# Side-chain changes in a nanobody against the toxin HigB

The target was a bacterial HigB family toxin from a type II toxin-antitoxin system, and the binder was a nanobody of 120 residues. Every structure and outcome here was computed, and none was tested in the lab.

Target sequence: MRVISRRSLREFWEKHSTAKNSLLLWYDRITKSSIENFAQLRQLFPSADLVGNFTVFNISGNNYRLITYIDYQAQIIFIRDVLIHADYDKENWKNDEWFNNP

Starting nanobody: QVQLVESGGGVVQPGRSLRLSCAASGFTSSIAYMGWYRQAPGKQRELVASIYFPDDEINYADSVKGRFTISRDNSKNTMYLQMNSLKPEDTAVYYCATFTLRRRGLNTYWGQGTQVTVSS

Here is the predicted structure of the unmutated complex.
Amino acid sequence: MRVISRRSLREFWEKHSTAKNSLLLWYDRITKSSIENFAQLRQLFPSADLVGNFTVFNISGNNYRLITYIDYQAQIIFIRDVLIHADYDKENWKNDEWFNNP
Amino acid sequence: QVQLVESGGGVVQPGRSLRLSCAASGFTSSIAYMGWYRQAPGKQRELVASIYFPDDEINYADSVKGRFTISRDNSKNTMYLQMNSLKPEDTAVYYCATFTLRRRGLNTYWGQGTQVTVSS
């Protein structure tokens, strides 16, 4: 699958260096995978959660949340945000206009 | 209305080249992404090559790296796939797809496809 974009991950780990290895492992696993639906996604990422239109990944345990939008037909994953758990709990990421399907 | 039209497919011998075109028309918003996909009989559709326009990042499937080149001509609203060193395994229907970014998400559009056949 293609990730749009790796830059969003890099910008986060440049500020949060402890996230780098976990985000790179996630990126490598995603880019080497052809995942067709959420059920297959959870086989590779058992802690992934579907919240509205977003798929949320745990990164480095509970330290970080990776907020994504996945188009399975196009094999594309859009990075919507990368958050520390405290910012995830504020739920401001739900204000993203992609969160509710148009 | 919005349309994507692929062209440039055909029958060629192994080792030869083809150039696919995807002409976009009827778009009122900026195209944010264009990708080439292929589907062989009995197989799933796979992403071959793509451009994300906001950062000009290009991505290729491992099976085509070094052989295929994606490019675009903004003046004609057209994307190209230069396919060199073609192999029988490249035989498929090739589809163009695009997204426009909207305030509330994506609009996704697919072309009708063009057949590429690589055989002796």

Residues are numbered sequentially along each chain, not by an antibody scheme. The starting design laid Y33, Y52 and F99 across a hydrophobic patch formed by the target's strand residues I4, I76 and F78. Its CDR3 also reached the target loop carrying E97 and W98, while CDR2 hydrogen-bonded to target R2. Each design below was compared with its parent, the best design up to that point.

## 1. I58Y, F99H and R103E

In the parent, I58 grazed target R2, F99 rested on target I76 and F78, and R103 formed a salt bridge with target E97. Changing all three was predicted to impair binding. No reliable pose emerged. Lost hydrophobic contact or repulsion between glutamates may have contributed.

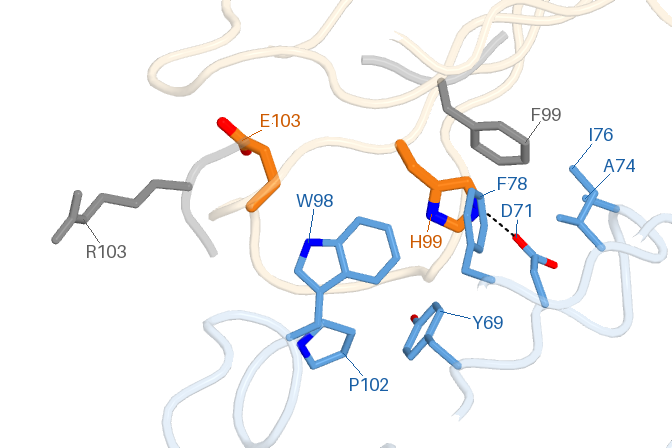
F99H and R103E, with old side chains in gray, new ones in orange, and target residues including I76, F78 and W98 in blue. Dashes in these pictures mark polar contacts in a single prediction; some don't hold up in repeat predictions, and the text doesn't count them.

## 2. S50E and R104W

Binder S50 hydrogen-bonded to target R2, and R104 lay against target E97. This design came out far behind in the prediction. It could not be placed with confidence, perhaps because one of the larger side chains did not fit.

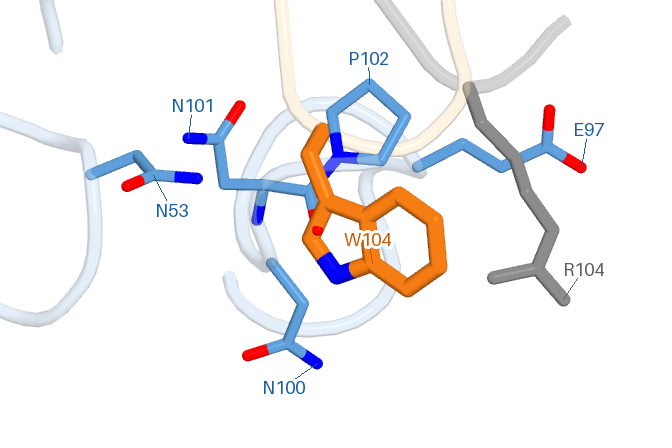
R104W, laid onto the parent's pose, near target E97, N100 and N101.

## 3. F99I

The ring of binder F99, in CDR3, sat on target I76 and F78. Isoleucine was predicted to improve binding, and this design became the parent. I99 met target D71 and F78, and the nanobody shifted: A32 reached target W98 and L101 reached target E97, while the hydrogen bonds to target R2 disappeared. The smaller side chain may have let the binder settle toward the target loop.

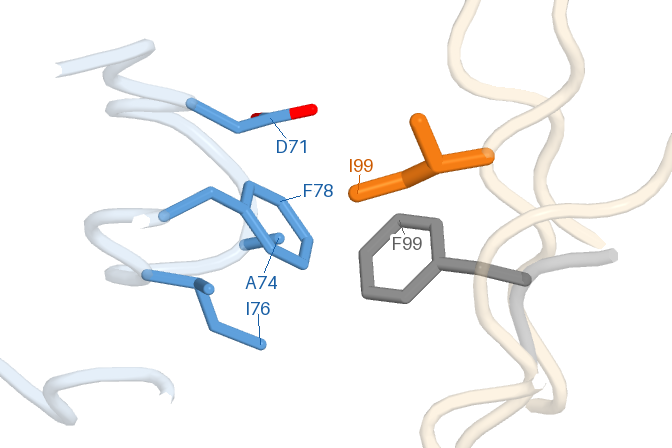
F99I beside target D71, A74, I76 and F78.

## 4. Y33I

In CDR1, Y33 covered target I4, I76 and F78. With isoleucine there, predicted binding was greatly reduced. The pose became uncertain, possibly because a short, branched side chain could not span the patch.

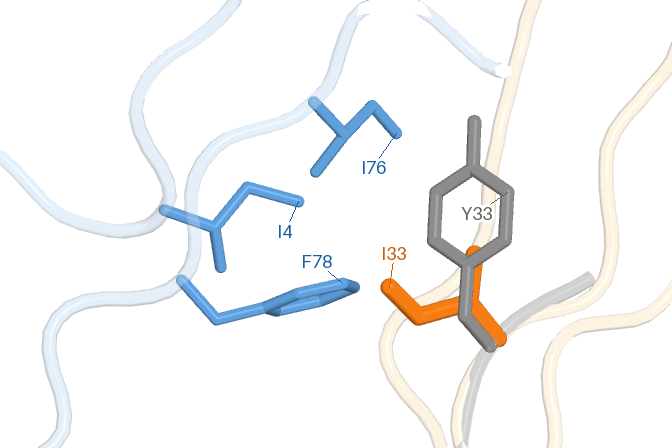
Y33I, overlaid on the parent's pose, with target I4, I76 and F78.

## 5. Y33M

The same tyrosine, lying over target I4, I76 and F78, was changed to methionine. This was predicted to diminish binding sharply. With no dependable pose for either replacement, hydrophobicity alone seemed insufficient, and a flat aromatic face probably mattered.

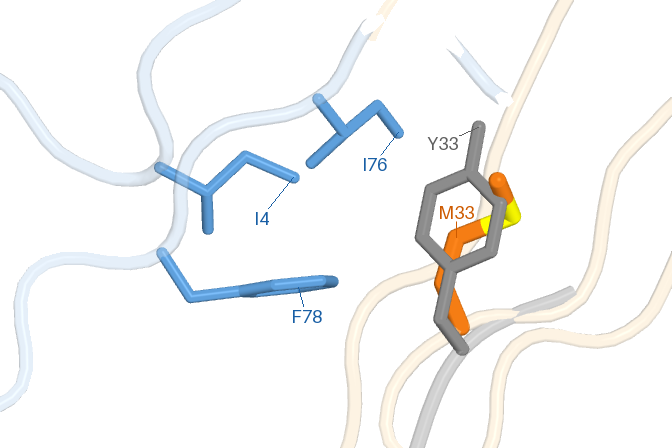
Y33M, overlaid on the parent's pose, with target I4, I76 and F78.

## 6. Y52F, G105H and L106M

Binder Y52 contacted target I4 and F78, G105 brushed target N53, N100 and N101, and L106 leaned on target Y69 and W98. The combination came out far behind in the prediction. It gave no trustworthy pose, and this design alone could not separate the three effects.

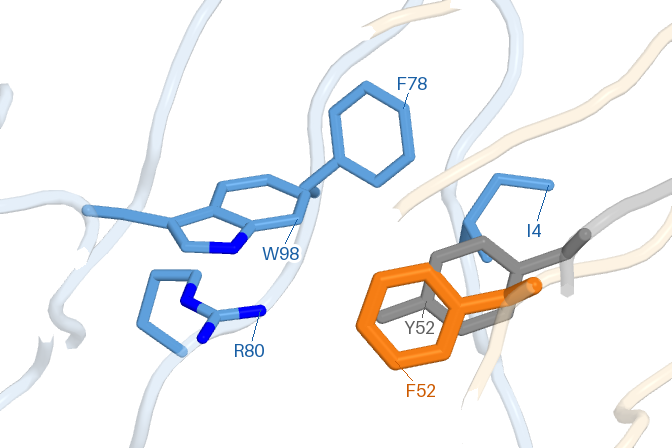
Y52F among target I4, F78, R80 and W98.

## 7. Y52F

This change removed only the hydroxyl of Y52, the CDR2 residue resting on target I4 and F78. It was predicted to impair binding severely. The nanobody's placement was again uncertain, which suggested a polar role for the hydroxyl. This change alone could have accounted for the result of design 6.

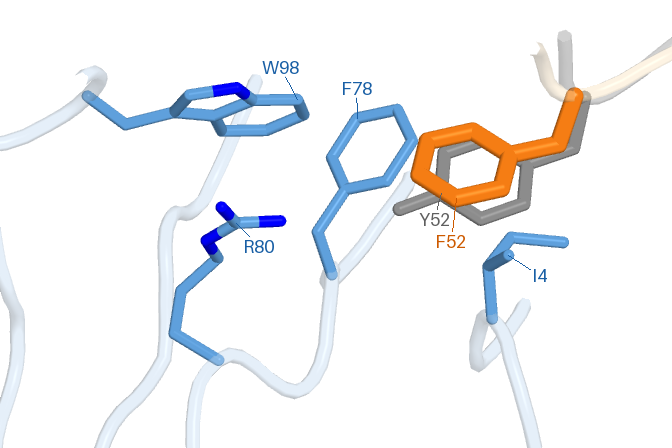
Y52F as a single change, with target I4, F78, R80 and W98.

## 8. Y52H and R104Y

Binder Y52 lay on target I4 and F78, while R104 only skimmed target N101. Predicted binding was much reduced. H52 kept both neighbors and Y104 lightly touched target N101 and P102, so the contacts did not explain the drop. Histidine may have been too short to stand in for tyrosine's hydroxyl.

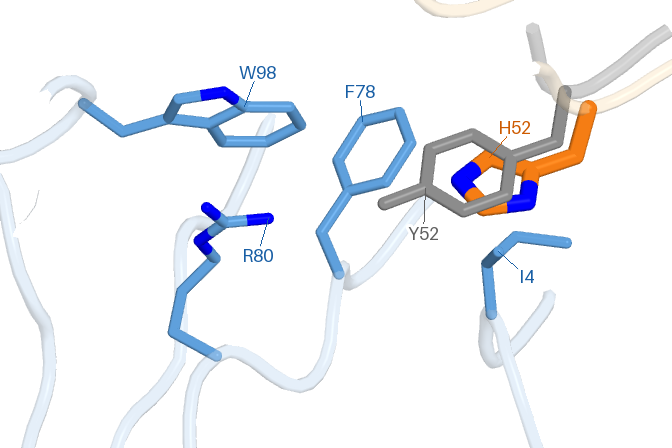
Y52H with target I4, F78, R80 and W98.

## 9. D55P and L106G

In the parent, D55 formed a salt bridge with target R7, and L106 nestled against target Y69 and W98. The pair of changes was predicted to diminish binding greatly. No clear pose was found. Besides removing those side chains, rigid proline and flexible glycine could each have disturbed a binding loop.

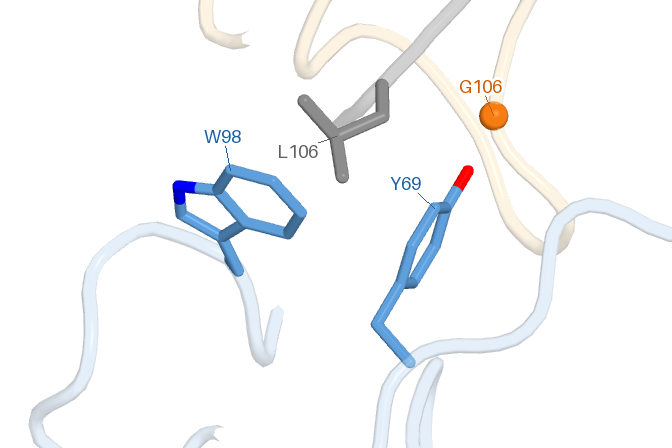
L106G next to target Y69 and W98.

## 10. A32V and Y33W

In CDR1, A32 touched target W98, and Y33 covered target I4, I76 and F78. Enlarging both was predicted to boost binding, and both changes were carried forward. V32 stayed on target W98, and W33 lay on target I76 and F78. More hydrophobic surface, with an aromatic ring retained, was a plausible reason, although neither change was tried alone.

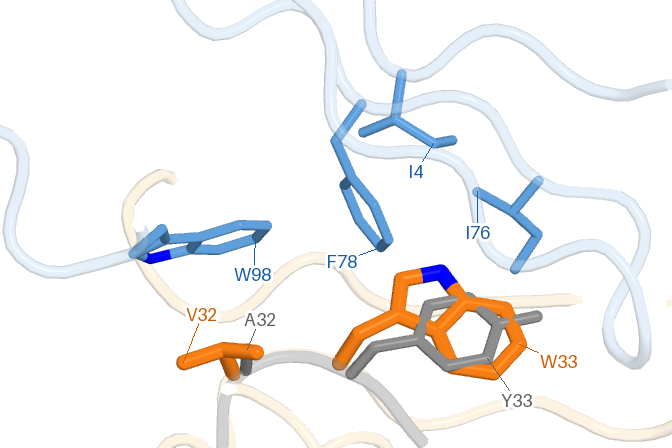
A32V and Y33W against target I4, I76, F78 and W98.

## 11. D55W, N59L and T108R

Binder D55 paired with target R7, N59 grazed target R2 and I4, and T108 hydrogen-bonded to target D71. This design came out ahead in the prediction and became the parent.

R108, in CDR3, formed a salt bridge with target D71 and a hydrogen bond with target Q73. L59 settled against target R2, while W55 only brushed target R7 and S8. Elsewhere, Y60 gained a backbone hydrogen bond to target R2, I99 reached target I76, and W110 left target Q73 and A74. The new contacts probably outweighed the lost ones.

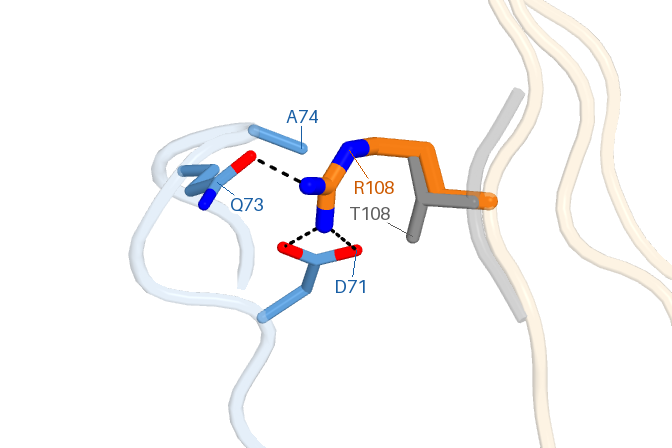
T108R beside target D71, Q73 and A74.

## 12. E57Q and R108T

Binder E57 hydrogen-bonded to target S5, and R108 engaged target D71 and Q73. The two changes were predicted to impair binding. Q57 lost its hydrogen bond, and T108 offered only a hydrogen bond to target D71, with no salt bridge. Either loss could have mattered.

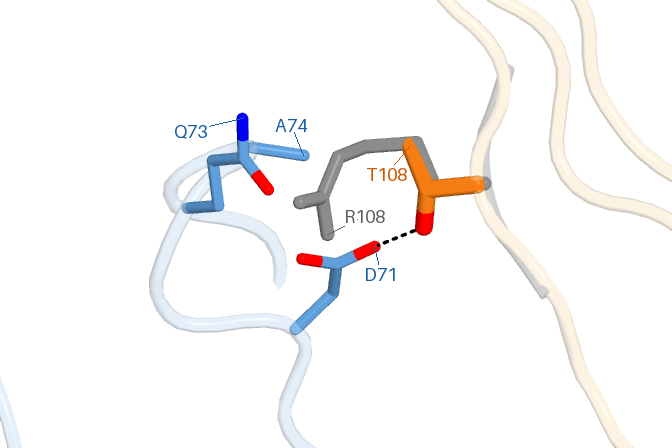
R108T with target D71, Q73 and A74.

## 13. R108T

Here R108, the partner of target D71 and Q73, returned to threonine on its own. The design came out behind in the prediction. T108 hydrogen-bonded to target D71 and W110 regained target Q73 and A74, but I99 lost target I76 and Y60 lost target R2. Arginine's charge and reach had therefore probably contributed to design 11.

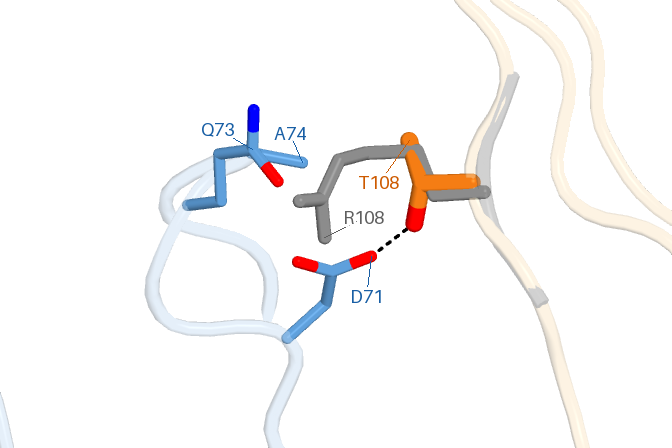
R108T as a single change, near target D71, Q73 and A74.

## 14. S50D, L101R and R108Y

In the parent, S50 skimmed target I4, L101 rested on target E97 and W98, and R108 held target D71 and Q73. Predicted binding was sharply reduced. There was no reliable pose to inspect, but giving up a salt bridge and placing charges beside hydrophobic residues were both possible causes.

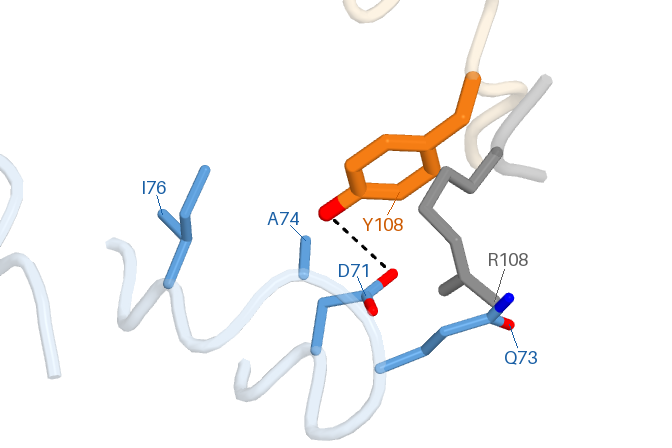
R108Y with target D71, Q73, A74 and I76.

## 15. G105V

In CDR3, G105 made only glancing contact with target N100. Valine was predicted to improve binding, and this design became the parent. V105 itself still hardly touched the target, but neighboring R104 now lay against target N100 and hydrogen-bonded to the backbone of target D96 and F99. Valine may have restricted CDR3 to a shape that positioned this arginine.

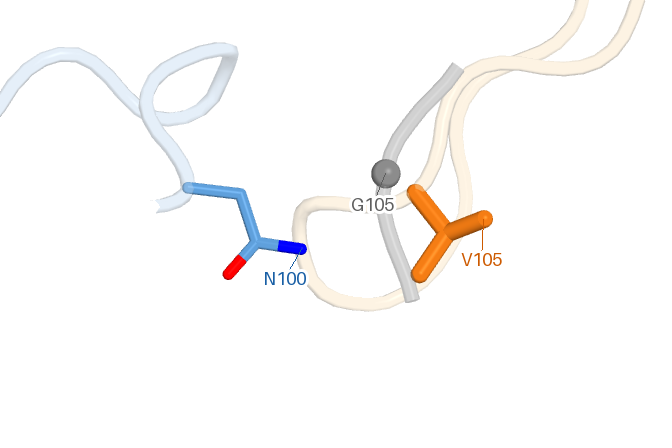
G105V near target N100.

## 16. R108Q

Glutamine replaced binder R108, which had a salt bridge to target D71 and a hydrogen bond to target Q73. The change was predicted to diminish binding greatly. Q108 kept just a hydrogen bond to target D71. The lost charge probably mattered, though the contacts did not explain why the drop was larger than with threonine in the previous parent.

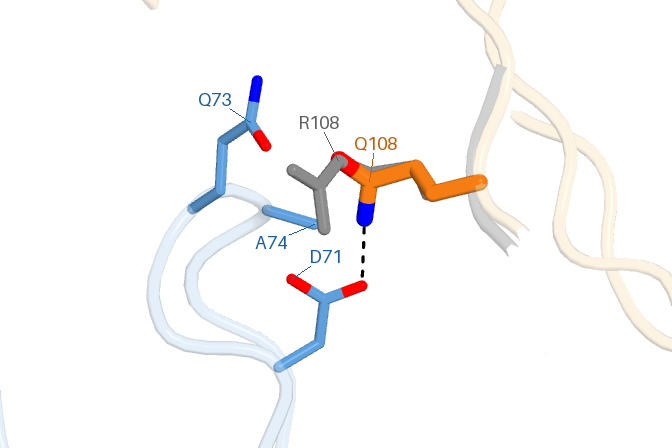
R108Q beside target D71, Q73 and A74.

## 17. W55D and R108T

Binder W55 now lay against target R7, and R108 still engaged target D71 and Q73. With both returned to their starting residues, predicted binding was essentially unchanged, and the parent was kept. T108 hydrogen-bonded to target D71, while D55 and E57 both formed salt bridges with target R7. These may have offset the loss of the arginine.

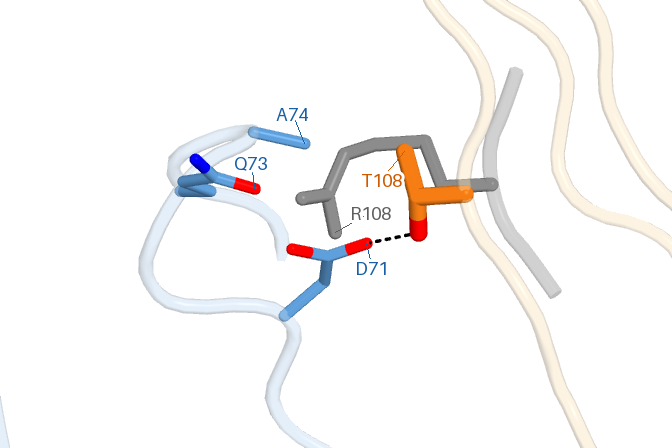
R108T alongside target D71, Q73 and A74.

## The best design and what the target favors

Design 15 ranked best overall and came out far ahead of the start in the prediction. It carried A32V, Y33W, D55W, N59L, F99I, G105V and T108R.

Final nanobody: QVQLVESGGGVVQPGRSLRLSCAASGFTSSIVWMGWYRQAPGKQRELVASIYFPWDEILYADSVKGRFTISRDNSKNTMYLQMNSLKPEDTAVYYCATITLRRRVLNRYWGQGTQVTVSS

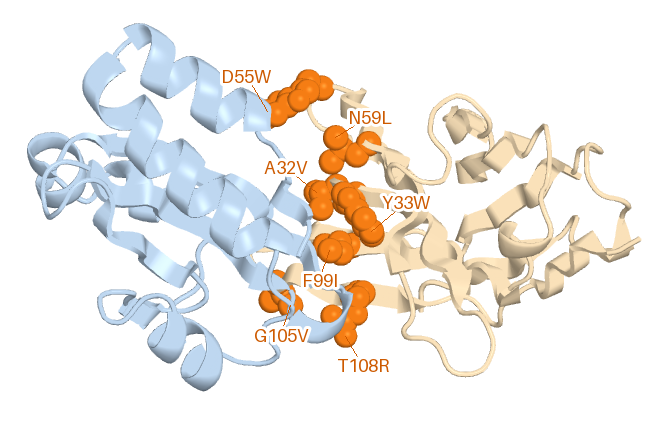
The final complex, with the target in pale blue, the binder in pale orange, and side chains that differ from the start as orange spheres.

The predictions favored hydrophobic cover for target I4, I76 and F78: an aromatic ring at binder position 33, isoleucine over phenylalanine at 99, and tyrosine at 52. In the confidently modelled final complex, Y52 hydrogen-bonded to target R80, which may explain why phenylalanine could not replace it. Binder V32, L101 and L106 gathered around target W98, and valine at 105 appeared to help R104 grip the same target loop.

Around this core, the predictions favored complementary charge. Arginine at binder position 108 suited target D71, although threonine was tolerated when D55 paired with target R7. The clearest changes to avoid were aliphatic residues at binder position 33, removal of the hydroxyl at 52, and a neutral residue at 108 with nothing to compensate for it.